# Nanobody swaps against an Arc-like protein

The target is an Arc-like DNA binding domain-containing protein from Chloroflexota, possibly a single domain of it.

Target sequence: MALQTVTLRLPDLIYRQIERSARRMRRSVEDELVVVVSSALPTLEDLPADIVDDLAQLAYLTDAELWQAARSALSRRDSERMQALLLKRQCEELSTAEEREAKRLAYRSDRTMLVRAQAAVLLKDRGHDISSLRPTLAAA

Starting nanobody, numbered sequentially: EVQLVESGGGLVQTGDSLRLSCAASGSISFIYEMAWFRQAPGKQRELVARVDDDGITDYADFAKVRFTISRDTAKQTVYLQMSSLRPEDTAVYYCAVSRFDTDYWGQGTQVTVSS

Backbone model:
């Protein structure tokens, strides 16, 4: 991965916070800044390749297909199962199989949310009024 | 639009095997899940098995031992291998897919298991 150089001017208070953290972690201010920014923002490199491909493919869809994507939601079945696993975890340890299931459901939830968000952005860029995409209790 | 073409149903005897097939065509991008359902006379439609785009499967209790779902992602085709068939497996079997959380259904294929 090629590195890009950016020159920044930071407010003194922010610089001092990063400097203290860098000293504590025994690394340079520059390295600590990269860590802090990376941890605060998701990157495409943190996404599975299939999600990245899905998001890229949305640009080729028709307006009708984008509206369908923008209105999509995690299925009620998957949503209820994910909630059940999360509640169980609060009270006891999940089995190895249940942990894999929870991770998979979280992945599907994240994929759906990203697909919805990107589809909405594309519709807006194409000149559509996307105010109708706000969720309702019936859709939740 | 997604179109679904089911095949492989028919009349068989107790103990026989059948393999159902369902091919998706049309707008086949973003199909995250494919599934088989069945509906026996006088009963509500029930899930038999499902498989997602990672190949993870989930089966109804009655199907866990005797039925196997599989998916060919390149062809967007889903299969149901049914073994040790019993008269209670007699039903119309429906293929279903989910694209953008929109469900598409096949017309169904009859499976009849005689004693």
């Amino acid at each position: 991965m090629a590195l890009q150089t950016v020159t920044l001017r930071l407010p003194d208070l922010i610089y001092r916070q990063i400097e203290r953290s860098a000293r504590r972690m025994r690394r340079s201010v520059e390295d600590e800044l990269v860590v802090v920014v990376s941890s605060a923002l998701p990157t495409l490199e943190d996404l599975p390749a299939d999600i990245v491909d899905d998001l890229a493919q949305l640009a080729y869809l028709t307006d009708a297909e984008l509206w369908q994507a923008a209105r999509s939601a995690l299925s009620r079945r998957d949503s209820e199962r994910m909630q059940a696993l999360l509640l169980k975890r609060q009270c006891e340890e999940l089995s190895t199989a249940e942990e894999r299931e929870a991770k998979r459901l979280a992945y599907r939830s994240d994929r759906t949310m990203l697909v919805r968000a990107q589809a909405a952005v594309l519709l807006k860029d194409r000149g559509h009024d996307i105010s109708s995409l706000r969720p309702t209790l019936a859709a939740a | 639009e997604v179109q679904l073409v089911e095949s492989g149903g028919g009349l068989v005897q107790t103990g026989d095997s059948l393999r159902l097939s369902c091919a998706a065509s049309g707008s086949i991008s973003f199909i995250y899940e494919m599934a088989w359902f069945r509906q026996a006379p006088g009963k509500q439609r029930e899930l038999v098995a499902r498989v997602d785009d990672d190949g993870i499967t989930d089966y109804a209790d009655f199907a866990k031992v005797r039925f196997t779902i599989s998916r060919d992602t390149a062809k967007q085709t889903v299969y149901l291998q049914m073994s040790s068939l019993r008269p209670e497996d007699t039903a119309v079997y429906y293929c279903a897919v989910s694209r953008f959380d929109t469900d598409y259904w096949g017309q169904g294929t009859q499976v009849t298991v005689s004693s």

All structures and binding effects here are predictions from modelled interfaces, not measurements.

## Phe100→Tyr + Tyr104→Trp

What comes of enlarging these aromatic residues in the binder's CDR3?

Predicted binding is far weaker than for the starting design, which remains the baseline. Phe100 nestles among target Leu58, Leu61, Gln68, Ala69 and Val115, while Tyr104 hydrogen-bonds to target Gln68. The variant cannot be placed reliably. A hydroxyl may suit that largely nonpolar pocket poorly, but either swap could be responsible.

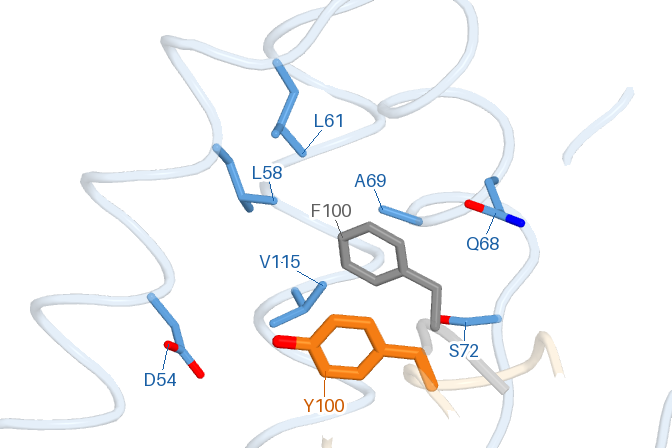
Phe100→Tyr overlaid on the baseline pose near target Leu58, Leu61 and Val115, with the old side chain gray, the new one orange and target residues blue. In every panel, a dashed line is a polar contact in that particular model; the text goes by what most predictions agree on, which may be fewer bonds.

## Asp53→Tyr + Arg99→Ser

How does the binder fare with neutral residues at these CDR2 and CDR3 positions?

It is expected to be a much weaker binder. In the baseline, Asp53 forms a salt bridge with target Arg111, and Arg99 with target Glu65. Neither replacement can supply the matching charge, which may be why no dependable pose emerges.

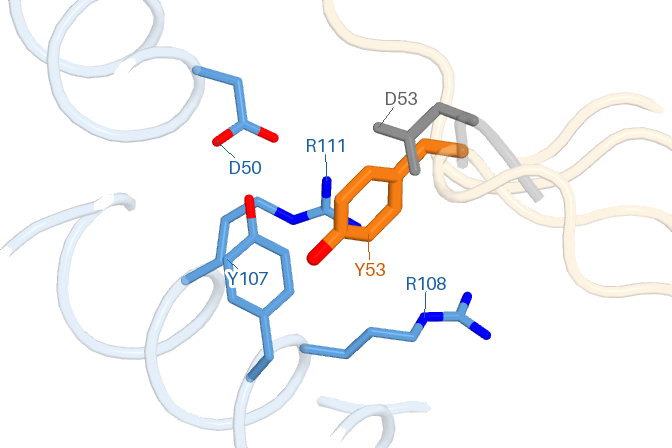
Asp53→Tyr overlaid on the baseline pose near target Arg108 and Arg111.

## Asp52→Ile + Asp53→Glu + Arg99→Leu

What if hydrophobic swaps in CDR2 and CDR3 accompany a longer acid?

Computed binding goes down sharply, and the pose becomes uncertain. Binder Asp52 only grazes target Arg104 and Arg108. Glutamate preserves the charge that Asp53 offers target Arg111, though with a different reach, while leucine cannot replace Arg99's pairing with target Glu65. The effects cannot be separated.

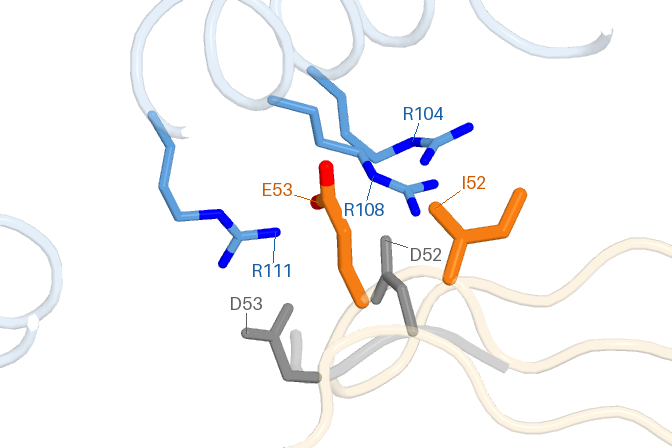
Asp52→Ile + Asp53→Glu overlaid on the baseline pose near target Arg104, Arg108 and Arg111.

## Ser29→Thr + Asp58→Tyr + Asp101→Asn

How do these swaps, spread over the binder's CDR1, CDR2 and CDR3, affect it?

The variant is a better predicted binder and becomes the baseline. Where Asp101 simply rests against target Ser72, Asn101 hydrogen-bonds to the backbone of target Ala73 in the same loop. An amide can donate a hydrogen bond, which a charged aspartate cannot.

Thr29 brushes target Gln57 and Leu61 just as serine does, and binder position 58 makes no lasting contact before or after. Asn101 is a plausible contributor, but the credit belongs to the set.

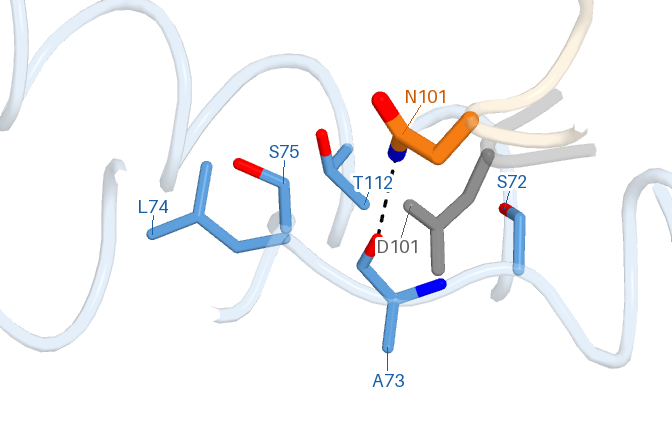
Asp101→Asn beside target Ser72, Ala73 and Ser75.

## Phe30→Arg + Arg50→Tyr

What follows when the binder gains an arginine in CDR1 and gives one up in CDR2?

The pair is predicted to be very harmful, leaving no trustworthy pose. Phe30 lies against target Asp54, Gln57, Leu58, Leu61 and Val115, a partly greasy surface that probably suits a ring better than a charge. Binder Arg50 leans on target Arg77 despite their like charges. Any relief from removing that repulsion does not rescue the variant.

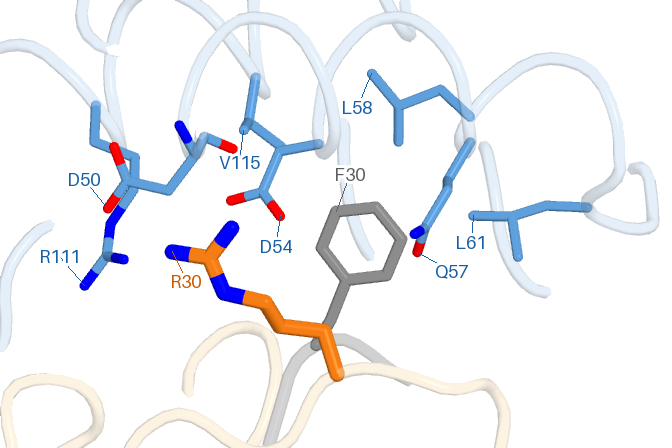
Phe30→Arg overlaid on the baseline pose near target Asp54, Leu58 and Leu61.

## Tyr32→Asn + Asp52→Ala

What is the effect of shrinking these side chains in the binder's CDR1 and CDR2?

Predicted binding is stronger, and both swaps join the baseline. Tyr32 had hydrogen-bonded to target Asp54 and lain against target Arg111, while Asp52 had come to form salt bridges with target Arg104 and Arg108. Asn32 merely skims Arg108, and Ala52 hardly reaches either of its arginines.

Elsewhere, binder Asp53 and Asp54 each gain a salt bridge to target Arg108, and Phe100 settles against target Ser72, though Tyr104 loses its hydrogen bond to target Gln68. The smaller residues may let neighbouring acids meet the target's arginines more favorably.

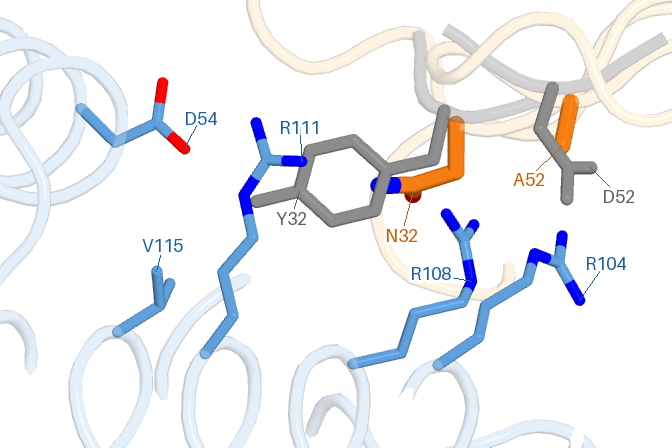
Tyr32→Asn + Asp52→Ala near target Asp54, Arg104, Arg108 and Arg111.

## Phe30→Lys + Asn32→Arg + Arg50→Tyr

How does the binder respond to positive charges in CDR1 and a tyrosine in CDR2?

Computed binding falls steeply, with no reliable placement. Lysine removes the ring lying on target Leu58 and Leu61, and tyrosine changes the contact with target Arg77. Arg32 puts a positive charge where asparagine skims target Arg108, so repulsion may add to the damage.

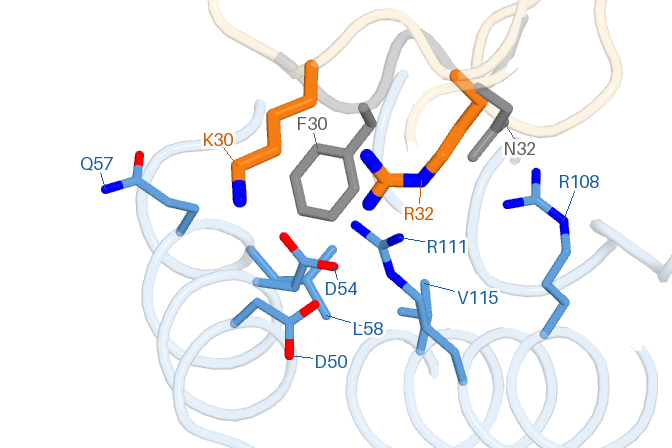
Phe30→Lys + Asn32→Arg overlaid on the baseline pose near target Leu58, Arg108 and Arg111.

## Ser98→Asp

What does an acid do at this position in the binder's CDR3?

The swap is predicted to be helpful and is carried into the baseline. Neither serine nor aspartate touches the target consistently, so contacts do not explain the gain. The acid might influence the loop's shape or complement the target's arginines from a distance.

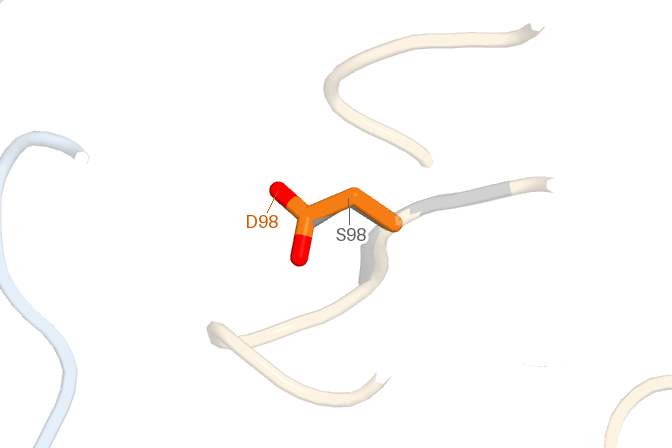
Ser98→Asp, with no target residue close enough to be drawn.

## Phe100→Trp

What happens with a larger ring in the binder's CDR3?

This is a far poorer predicted binder. Tryptophan keeps phenylalanine's contacts with target Leu61, Gln68, Ala69 and Ser72 and also reaches target Glu65, but binder Asn101 no longer rests against Ser72. The bulkier ring may fit the pocket awkwardly and disturb its neighbour. Touching more of the target need not mean fitting it better.

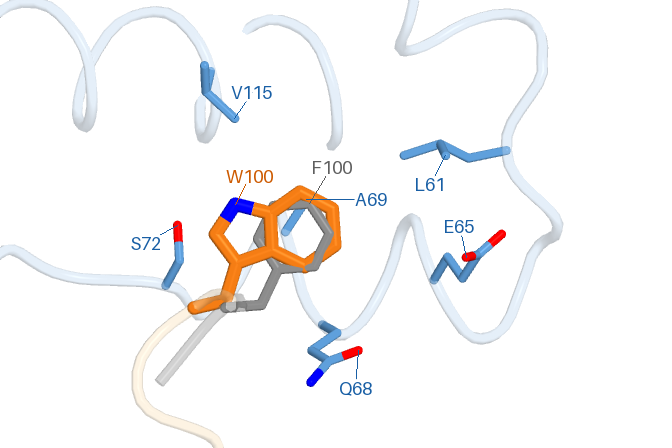
Phe100→Trp among target Leu61, Glu65, Gln68, Ala69 and Ser72.

## Asp53→Ala

How much does trimming this acid in the binder's CDR2 matter?

Predicted binding is much weaker. Asp53 bridges to target Arg108 and Arg111, whereas alanine makes no stable contact.

The interface also rearranges. Binder Glu33 switches from target Arg77 to Arg108, binder Asp54 loses Arg108, Asn32 hydrogen-bonds to target Arg111, and Phe100 trades target Ser72 for Val115. Since this swap comes alone, it suggests that Asp53 helps hold the whole arrangement in register.

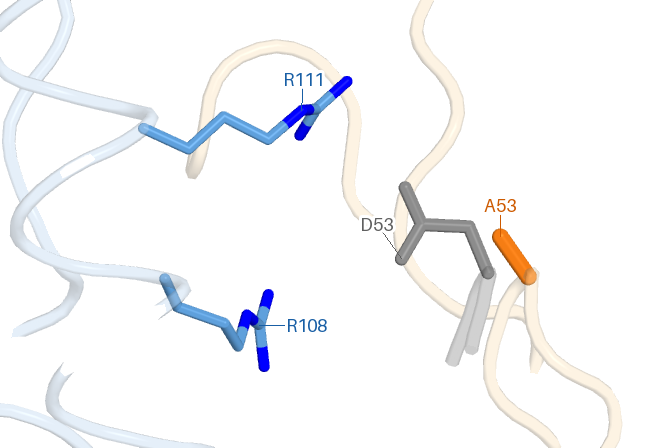
Asp53→Ala facing target Arg108 and Arg111.

## Thr29→Val + Glu33→Lys + Arg99→Ser

Where do a charge reversal and a valine in CDR1, plus a serine in CDR3, leave the binder?

It is expected to be a far weaker binder, and its pose is unresolved. Lysine would face target Arg77 with a like charge where Glu33 forms a salt bridge, and serine gives up Arg99's bridge to target Glu65. These seem likelier causes than the swap at Thr29, which only brushes target Gln57 and Leu61.

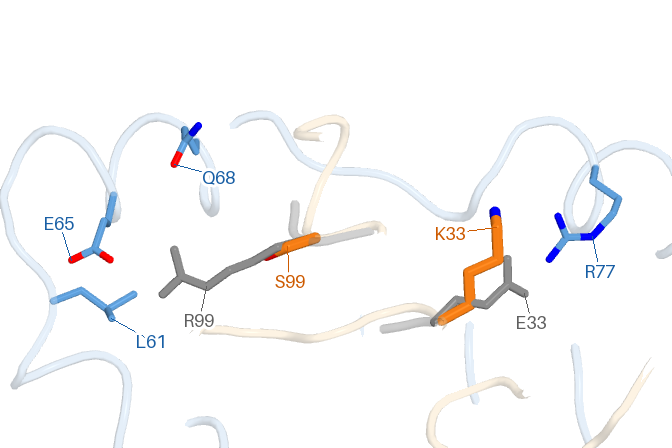
Glu33→Lys + Arg99→Ser overlaid on the baseline pose near target Glu65 and Arg77.

## Phe30→Arg + Tyr104→His

What results from pairing arginine in the binder's CDR1 with histidine in CDR3?

Computed binding drops a long way, and no convincing pose is found. Binder Tyr104 by now has only a glancing contact with target Gln68, while Phe30 covers target Asp54, Gln57, Leu58 and Leu61. Losing the phenyl ring is the more probable cause, though histidine may contribute.

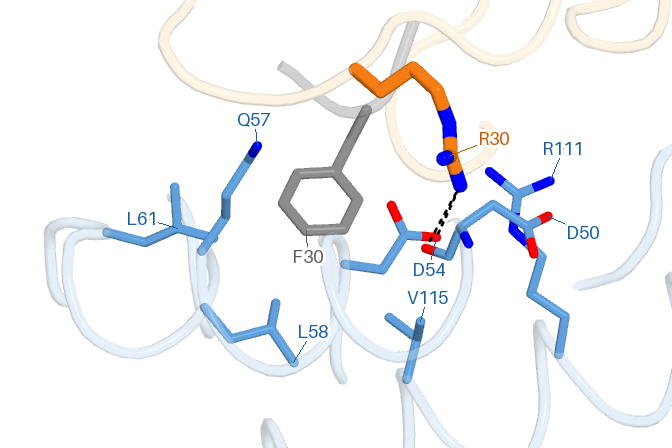
Phe30→Arg near target Asp54, Gln57, Leu58 and Leu61.

## Phe30→Tyr + Arg99→Leu + Tyr104→Asn

How does the binder do when position 30 stays aromatic while CDR3 changes?

The combination is predicted to be very harmful, and the binder's placement is uncertain. Tyrosine adds a hydroxyl near target Leu58 and Leu61, leucine removes the charge paired with target Glu65, and asparagine replaces a ring that grazes target Gln68. With Arg99 gone too, this trial says little about tyrosine at position 30 alone.

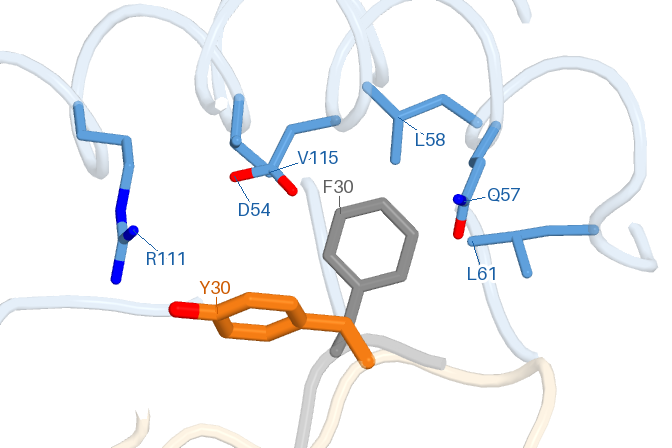
Phe30→Tyr overlaid on the baseline pose near target Gln57, Leu58 and Leu61.

## Phe30→Gly + Glu33→Asp

What do these shorter residues in the binder's CDR1 bring?

They yield a much poorer predicted binder without a dependable pose. Glycine has no side chain to cover target Leu58 and Leu61, and it may loosen the loop. Aspartate retains Glu33's charge but might fall short of target Arg77.

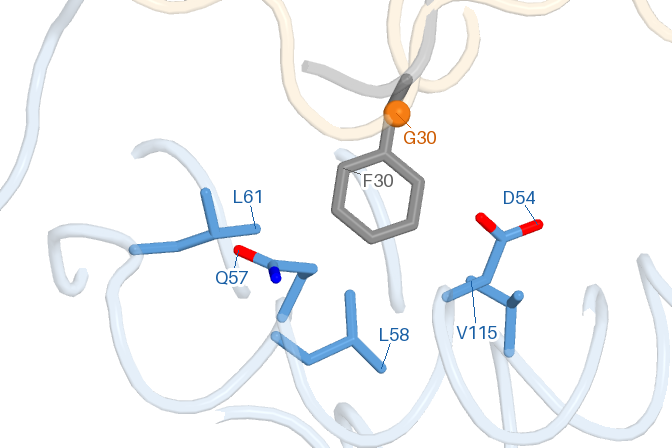
Phe30→Gly near target Asp54, Gln57, Leu58 and Leu61.

## Phe30→Ser + Phe100→Tyr + Asn101→Asp

What is the outcome of making the binder's CDR1 and CDR3 more polar?

Predicted binding is far weaker, with no settled pose. Both phenylalanines that contact target Leu61 change, one to a small polar residue and the other to a hydroxyl-bearing ring. Aspartate also lacks the amide with which Asn101 probably bonds to the backbone of target Ala73. Any of these could contribute.

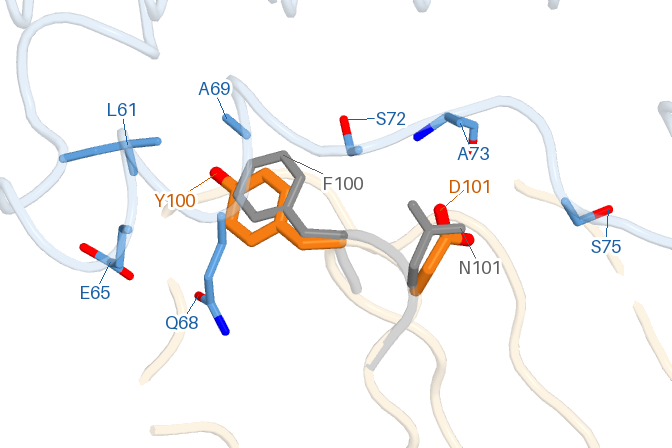
Phe100→Tyr + Asn101→Asp overlaid on the baseline pose near target Leu61, Ser72 and Ala73.

## Arg99→Val

What does valine alone do at this position in the binder's CDR3?

Computed binding goes down greatly, and the variant cannot be positioned with confidence. Short, uncharged valine cannot reproduce Arg99's salt bridge with target Glu65. This isolates the position and suggests that losing arginine also hurts the earlier variants carrying serine or leucine here.

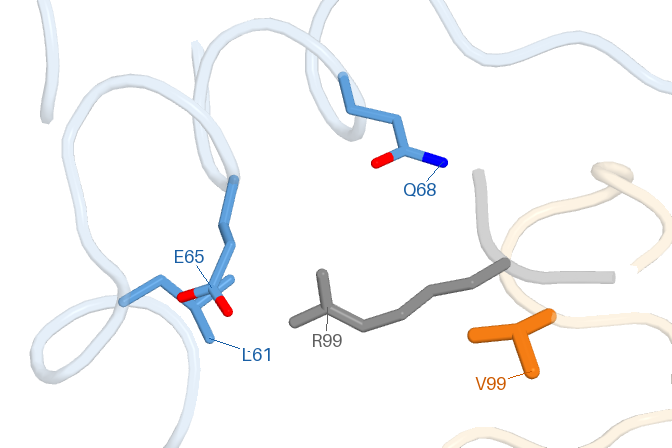
Arg99→Val near target Leu61, Glu65 and Gln68.

## Thr102→Ile

How does the binder take a more hydrophobic residue here in CDR3?

The swap is predicted to be strongly harmful and leaves the pose in doubt. Thr102 only just reaches target Gln68, so its contacts do not account for so large a loss. Its hydroxyl or small size may support the loop's shape.

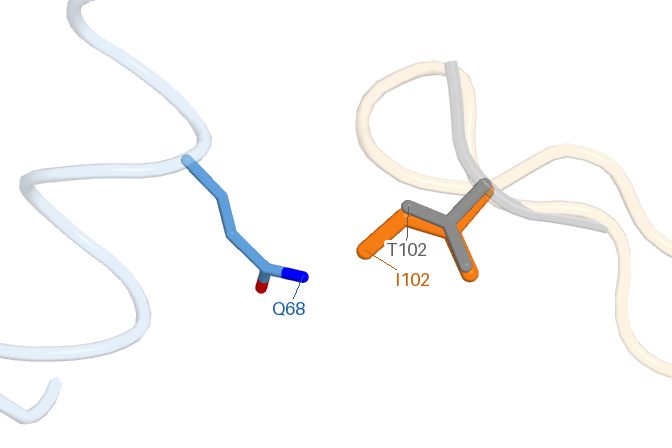
Thr102→Ile overlaid on the baseline pose near target Gln68.

## The resulting design

The best design carries Ser29→Thr + Tyr32→Asn + Asp52→Ala + Asp58→Tyr + Ser98→Asp + Asp101→Asn. Its predicted binding is far stronger than the starting nanobody's, and its interface is modelled with confidence. In this model, binder Ser27 also hydrogen-bonds to target Glu65, and Asn32 to target Arg108.

Final sequence: EVQLVESGGGLVQTGDSLRLSCAASGSITFINEMAWFRQAPGKQRELVARVADDGITYYADFAKVRFTISRDTAKQTVYLQMSSLRPEDTAVYYCAVDRFNTDYWGQGTQVTVSS

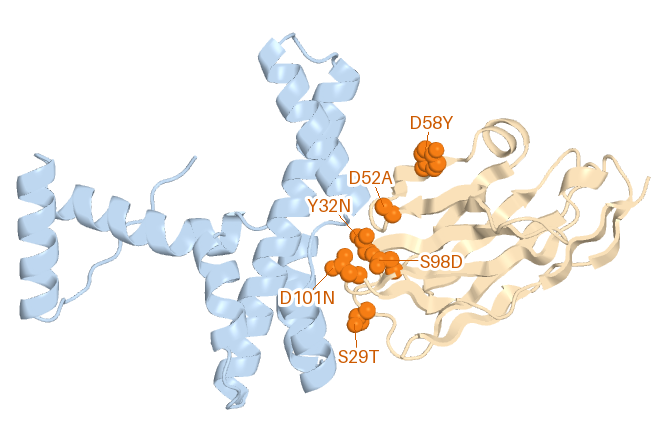
The whole final complex, with the target pale blue, the binder pale orange and side chains that differ from the start as orange spheres.

## What this target wants

The predictions favor matched charges. Binder Asp53 and Asp54 meet the target's helical stretch of Arg104, Arg108 and Arg111, with Ile56 resting on Arg104. Binder Arg99 pairs with target Glu65, and Glu33 with target Arg77. Single swaps support Asp53 and Arg99, whereas Glu33 changes only alongside other residues.

They also favor phenylalanine at binder positions 30 and 100, around target Leu61. Every variant lacking Phe30 fares much worse, although each carries other swaps, and tryptophan at 100 is predicted to be harmful by itself. Asn101, which bonds to the target's backbone, and the smaller Asn32 and Ala52 are favored as parts of combinations. Asp98 and Thr102 are preferred over the alternatives tried despite little or no direct contact.

The modelled results argue against removing the paired charges, aiming new positive residues at the target's arginines, making the phenylalanine sites polar, or adding bulk at binder positions 100 and 102.